# Shaping a minibinder against an archaeal acylphosphatase

On the surface of this archaeal acylphosphatase, a glycine-rich loop runs into a helix studded with alanines, with a partly hydrophobic loop alongside and charged residues around the rim. Our binder, 67 residues long, covers this patch with two helices.

Target sequence: MQIRAIAIVHGKVQGVGFRAATRALALDLGVKGYVENLSDGTVRVVAEAEEDIMENFLKCIEARELFGKNIVSKMDVTRENATGEFNDFSILR

Starting binder: EEEEEEEEKREFFEFIVARLMTMFAQRIAQILRAGLSPEERREELREVYRRMRRVLRDVEEELRGEN

The two are predicted to dock like this:
Amino acid sequence: MQIRAIAIVHGKVQGVGFRAATRALALDLGVKGYVENLSDGTVRVVAEAEEDIMENFLKCIEARELFGKNIVSKMDVTRENATGEFNDFSILR
Amino acid sequence: EEEEEEEEKREFFEFIVARLMTMFAQRIAQILRAGLSPEERREELREVYRRMRRVLRDVEEELRGEN
């Protein structure tokens, strides 16, 4: 079943390559959506994928294995039904 | 505090680049193991190369554009 996740990522996540790494991971796993820096210093990730792929993606983004704990301090995730609107994974500005 | 934060960002960037390179290397190894024809293998490897170039450009832009 394909789902949508909206993650608000907190921590020292801007200016460290986080958006680029998120896109690279998404392309590798086949996840569609986008990632953007928000003005409050957080990063928003909007993703659509099959449920098992999504959970792997979110686990990797939390960065225990990719970035270490000091970059991501927490993630607030909301899950929804997918809309199927995305064809790629983009970095928004 | 600001100097320490800047050094920390550089360390995170280096970790991220190293992990991205590992990811691409694993993808290349998968392609080499797949038993593809020479033409298919070349095309798959070319695609990995294109992705690597895009990702490295994304990294450079993040370091440059938001400072």

Every structure and binding outcome here is computed, not measured. Each trial makes substitutions in the template, meaning the best binder so far.

## 1. F13->Y + E66->L

Problem: What do a hydroxyl on helix 1 and a leucine in the binder's tail do?

Solution: Predicted binding is weaker. F13 only grazes target V16, and E66 lies at the fringe of target R19 and R93. The variant cannot be placed reliably, and those faint contacts do not explain why.

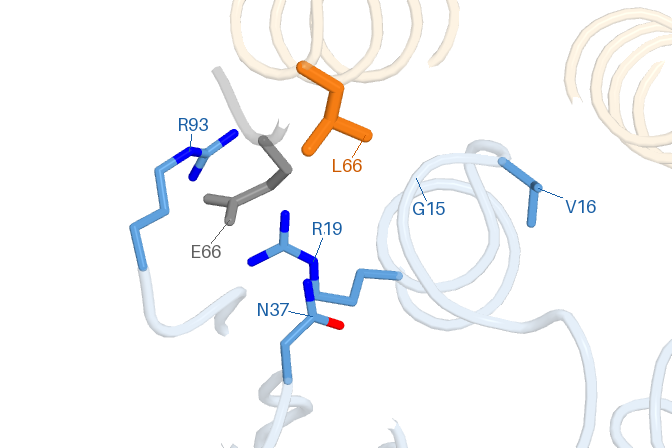
E66->L near target R19 and R93, with the old side chain gray, the new one orange and target residues blue. These views use one predicted model apiece and draw its polar contacts as dashes; only those that persist from model to model count as bonds in the text.

## 2. F12->Y + E62->S

Problem: How do tyrosine on helix 1 and serine on helix 2 fare?

Solution: The variant underperforms in silico and has no dependable pose. F12 rests on target V16 and I71, while E62 hydrogen-bonds to the target backbone from G15 to R19. Serine is probably too short to replace that carboxylate, and tyrosine's hydroxyl may suit its greasy surroundings poorly.

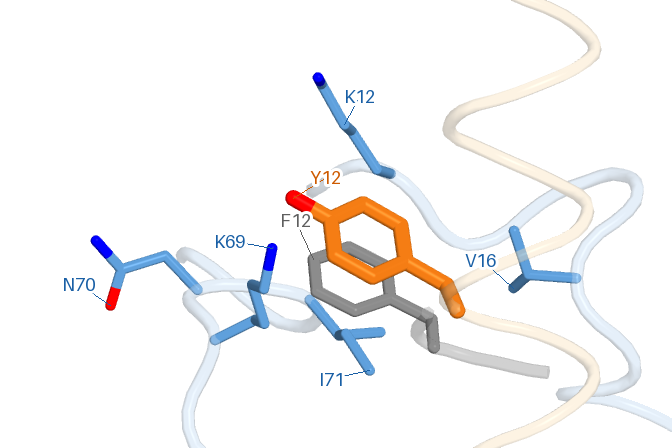
F12->Y beside target K12, V16 and I71.

## 3. I16->E + V59->L

Problem: What if helix 1 gains a charge and helix 2 some bulk?

Solution: This is a poorer predicted binder, with uncertain placement. I16 covers target G17, and V59 meets target A20. Burying glutamate is likely costly, and leucine may crowd a close fit.

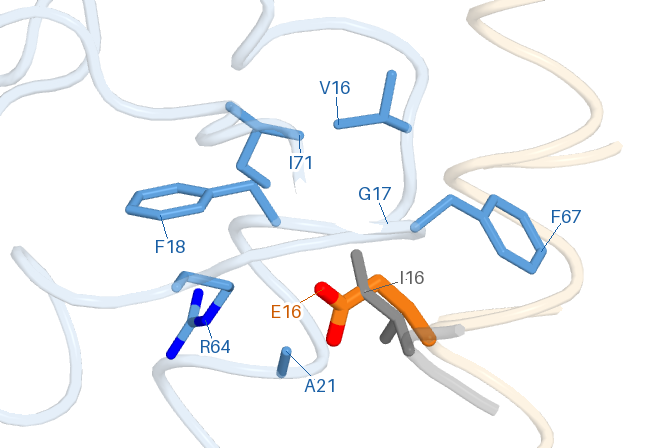
I16->E near target V16, G17 and A21.

## 4. F12->I + R51->D

Problem: What comes of removing a ring on helix 1 and reversing a charge on helix 2?

Solution: Predicted binding is much stronger, and this becomes the template. I12 keeps the contacts with target V16 and I71 and adds K12. Where R51 only brushes target L27 and D28, D51 settles against L27. Isoleucine may fit more snugly, and aspartate may better suit the neighborhood of target R23, but their contributions cannot be separated.

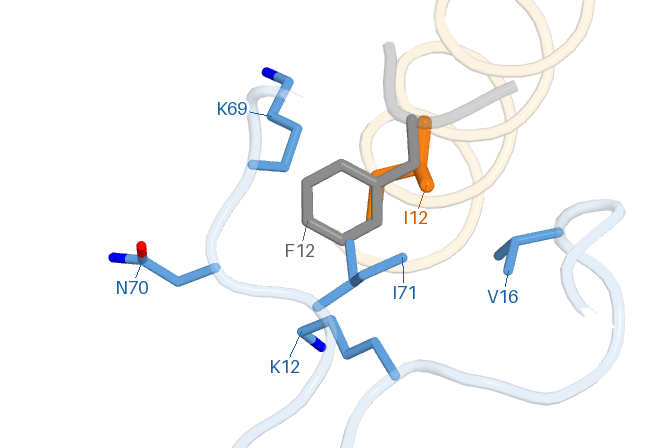
F12->I among target K12, V16 and I71.

## 5. K9->Y + R27->K

Problem: How does helix 1 respond when two basic residues are replaced?

Solution: The pair is predicted to be beneficial and is carried forward. K9 touches target V16, whereas Y9 also lies against target K12, plausibly trading charge repulsion for packing. K27 retains arginine's salt bridge to target D28, though not its packing.

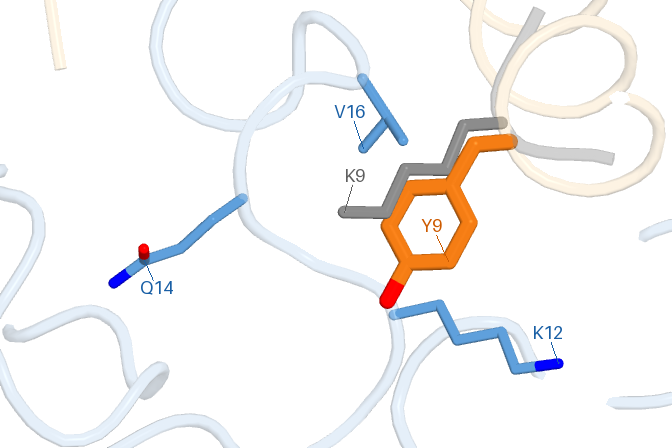
K9->Y beside target K12, Q14 and V16.

## 6. F13->L + F15->E

Problem: What happens when helix 1 exchanges two phenylalanines?

Solution: The result is a far poorer predicted binder. F13 covers target V16 and G17, but L13 reaches only V16. E15 keeps target L66, loses E65 and I71, and picks up F67. Lost aromatic packing at either position could be responsible.

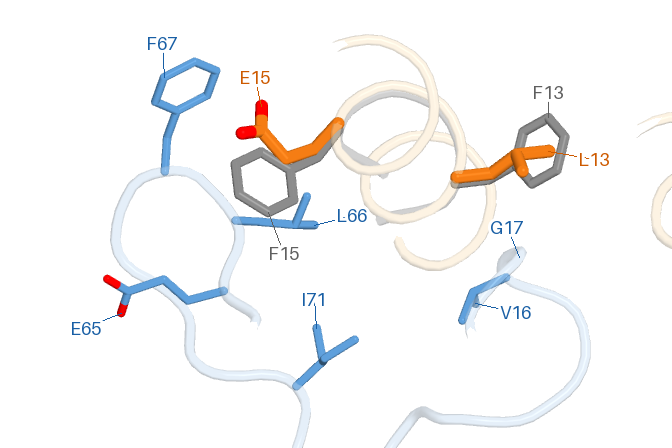
F13->L + F15->E with target V16, G17, L66 and F67.

## 7. E8->F + L20->A + N67->L

Problem: What follows from reshaping helix 1 and making the last residue hydrophobic?

Solution: Predicted binding is much weaker. F8 leans on target K69 and I71 but forfeits E8's salt bridges to target K12 and K69. Shrinking L20 loses target A21, and replacing N67 removes a hydrogen bond to target R19. Any of these losses could matter.

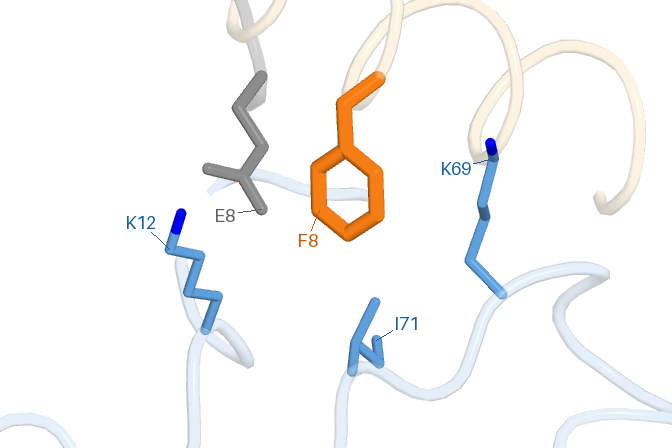
E8->F near target K12, K69 and I71.

## 8. Y9->K + F13->L + E66->L

Problem: How does restoring lysine combine with two new leucines?

Solution: The combination is predicted to be strongly deleterious. Binder position 9 loses target K12, position 13 loses target G17, and position 66 gives up its faint touch on target R93. New contacts around target F67 apparently cannot offset thinner coverage of the glycine-rich loop.

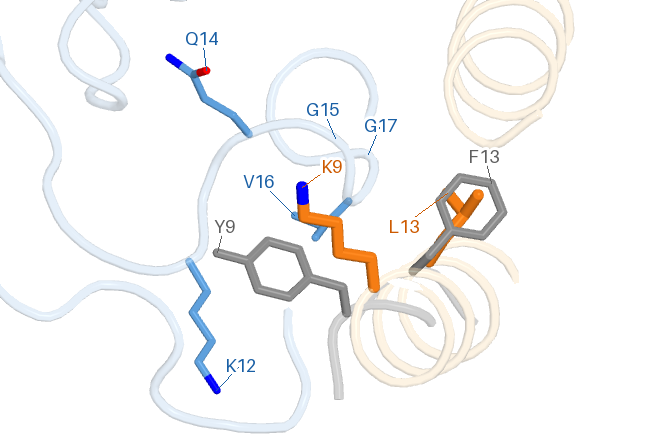
Y9->K + F13->L along target K12, V16 and G17.

## 9. E8->Q + D58->Y + E61->R

Problem: What is the effect of replacing three acids across both helices?

Solution: The variant underperforms badly in silico, finding no convincing pose. In the template, E8 pairs with target K12 and K69, D58 with target R23, and E61 with target R93. The replacements cannot form those salt bridges, suggesting that charge matching along the rim matters.

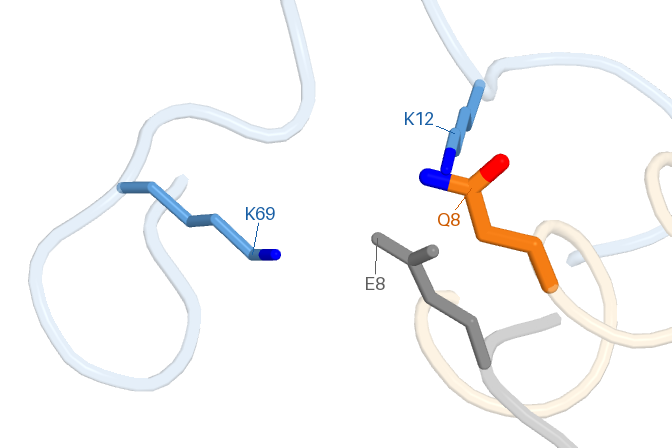
E8->Q near target K12 and K69, with the variant overlaid on the template's pose.

## 10. E11->Y + I12->L + F15->L

Problem: How does a cluster of substitutions in helix 1 perform?

Solution: It gives a poorer predicted binder. E11 skims target L66 and F67, while Y11 finds no lasting partner. L12 trades target L66 for K69, and L15 touches target F67 instead of E65, L66 and I71. The rearranged packing may fit this loop less well.

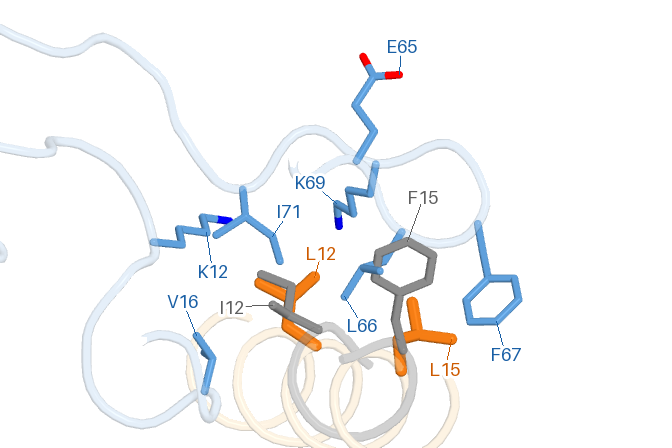
I12->L + F15->L with target V16, L66, F67 and I71.

## 11. M23->R + V55->E

Problem: What if the two helices receive opposite charges?

Solution: Predicted binding is far weaker, and no reliable arrangement emerges. M23 and V55 both rest on target A24. Its methyl group offers nothing to a charged side chain, so this spot probably needs nonpolar cover.

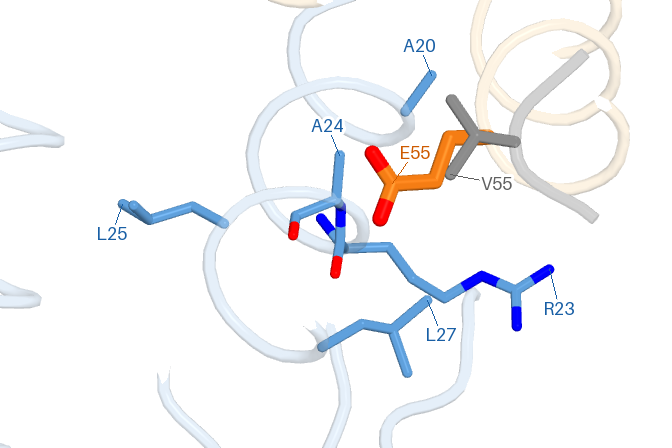
V55->E near target A20, R23 and A24, with the variant overlaid on the template's pose.

## 12. L20->I + Y49->F + R54->K

Problem: What do three conservative substitutions across the helices do?

Solution: The variant outperforms the template in silico and replaces it. L20 contacts target A21, whereas I20 spans target A20, A21 and A24. K54 keeps the salt bridge to target D88 without R54's close approach to positively charged target R23. Position 49 has no lasting target contact either way. Broader packing and less repulsion are both plausible causes.

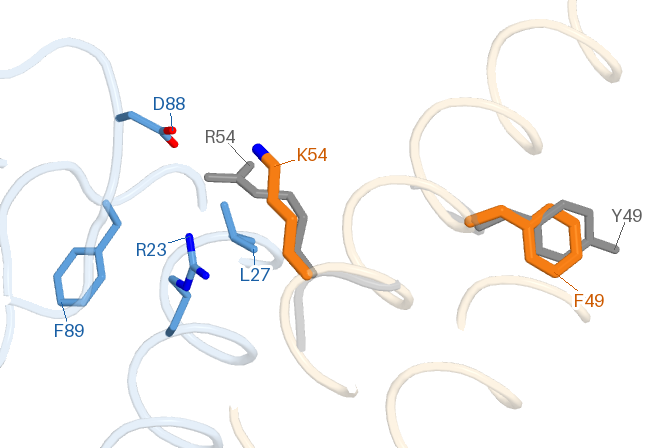
R54->K + Y49->F with target R23, L27 and D88.

## 13. Y9->K + E66->L

Problem: How do these two substitutions behave with F13 in place?

Solution: They are predicted to be deleterious. K9 holds target V16 but loses target K12. E66's backbone hydrogen bond to target R19 gives way to a glancing contact between leucine and target G15. Either loss might account for the decline.

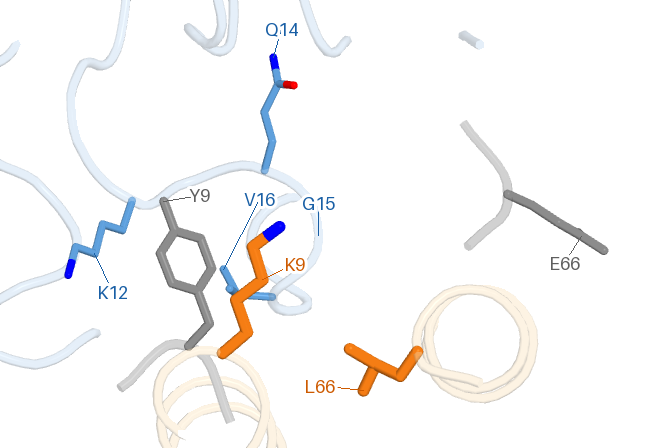
Y9->K + E66->L near target K12, G15 and V16.

## 14. F15->E + P38->G

Problem: What about glutamate on helix 1 with glycine on helix 2?

Solution: The pair is predicted to be neutral, so the template stays. E15 contacts target L66 and F67 as F15 does, and position 38 remains off the interface. The ring appears dispensable here, which casts suspicion on F13->L in trial 6, although that template differs.

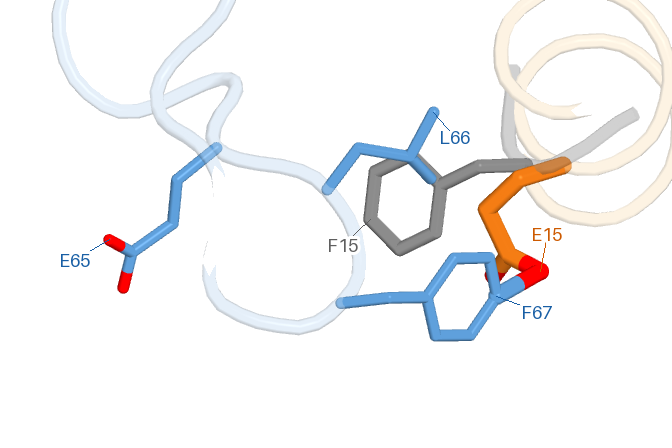
F15->E beside target E65, L66 and F67.

## 15. E44->Q + G65->A + E66->L

Problem: What happens with one less acid on helix 2 and a more hydrophobic tail?

Solution: This is a much poorer predicted binder. Positions 44 and 65 make no stable target contact before or after. The new leucine sits against target G15, but the backbone hydrogen bond to target R19 disappears. Losing glycine may also restrict the tail; contacts alone do not explain so large a drop.

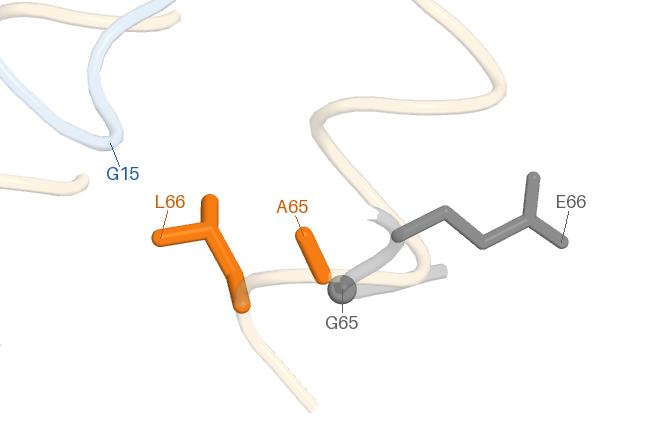
G65->A + E66->L near target G15, with the old binder overlaid on the new pose.

## 16. Y9->K + F15->E

Problem: How do these two helix 1 substitutions act together?

Solution: Predicted binding is about the same, and the template is retained. K9 again loses target K12, while E15 keeps target F67 but not L66. Since lysine is tolerated here, E66->L looks the likelier cause in trial 13, and Y9 cannot be assumed to explain trial 5.

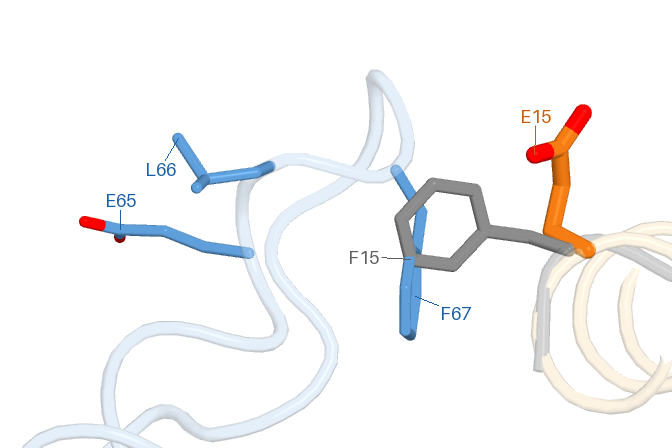
F15->E with target E65, L66 and F67.

## What this target wants

The best design comes from trial 12 and is a far better predicted binder than the start. It carries K9->Y + F12->I + L20->I + R27->K + Y49->F + R51->D + R54->K.

Final binder: EEEEEEEEYREIFEFIVARIMTMFAQKIAQILRAGLSPEERREELREVFRDMRKVLRDVEEELRGEN

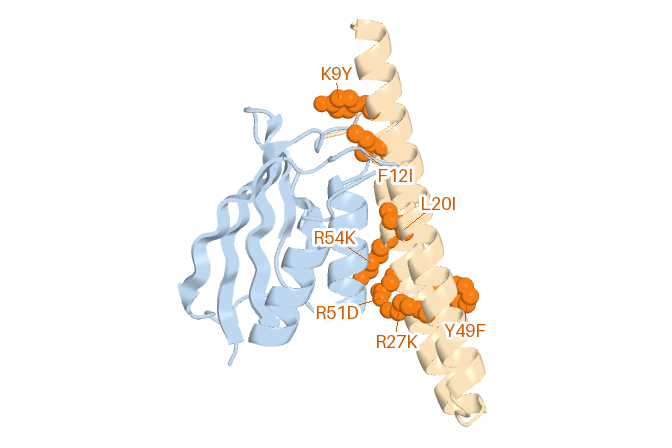
The final complex, with the target pale blue, the binder pale orange and side chains that differ from the start as orange spheres.

No substitution is tested alone, so preferences at single positions are inferences. At the center, the predictions favor close nonpolar packing. Binder I12 and I16 cover target V16 and I71, the ring of F13 lies over target V16 and G17, and I20, M23 and V55 meet the alanines of the target helix.

Around that core, they favor complementary charges. Binder E62 engages the backbone of the glycine-rich loop, while E8, D58 and E61 pair with target K12, R23 and R93, respectively. Binder K27 and K54 answer target D28 and D88.

Binder positions 9 and 15 appear more forgiving. The predictions argue against adding charges to the nonpolar core, stripping away the paired acids, or placing leucine at binder position 13 or 66.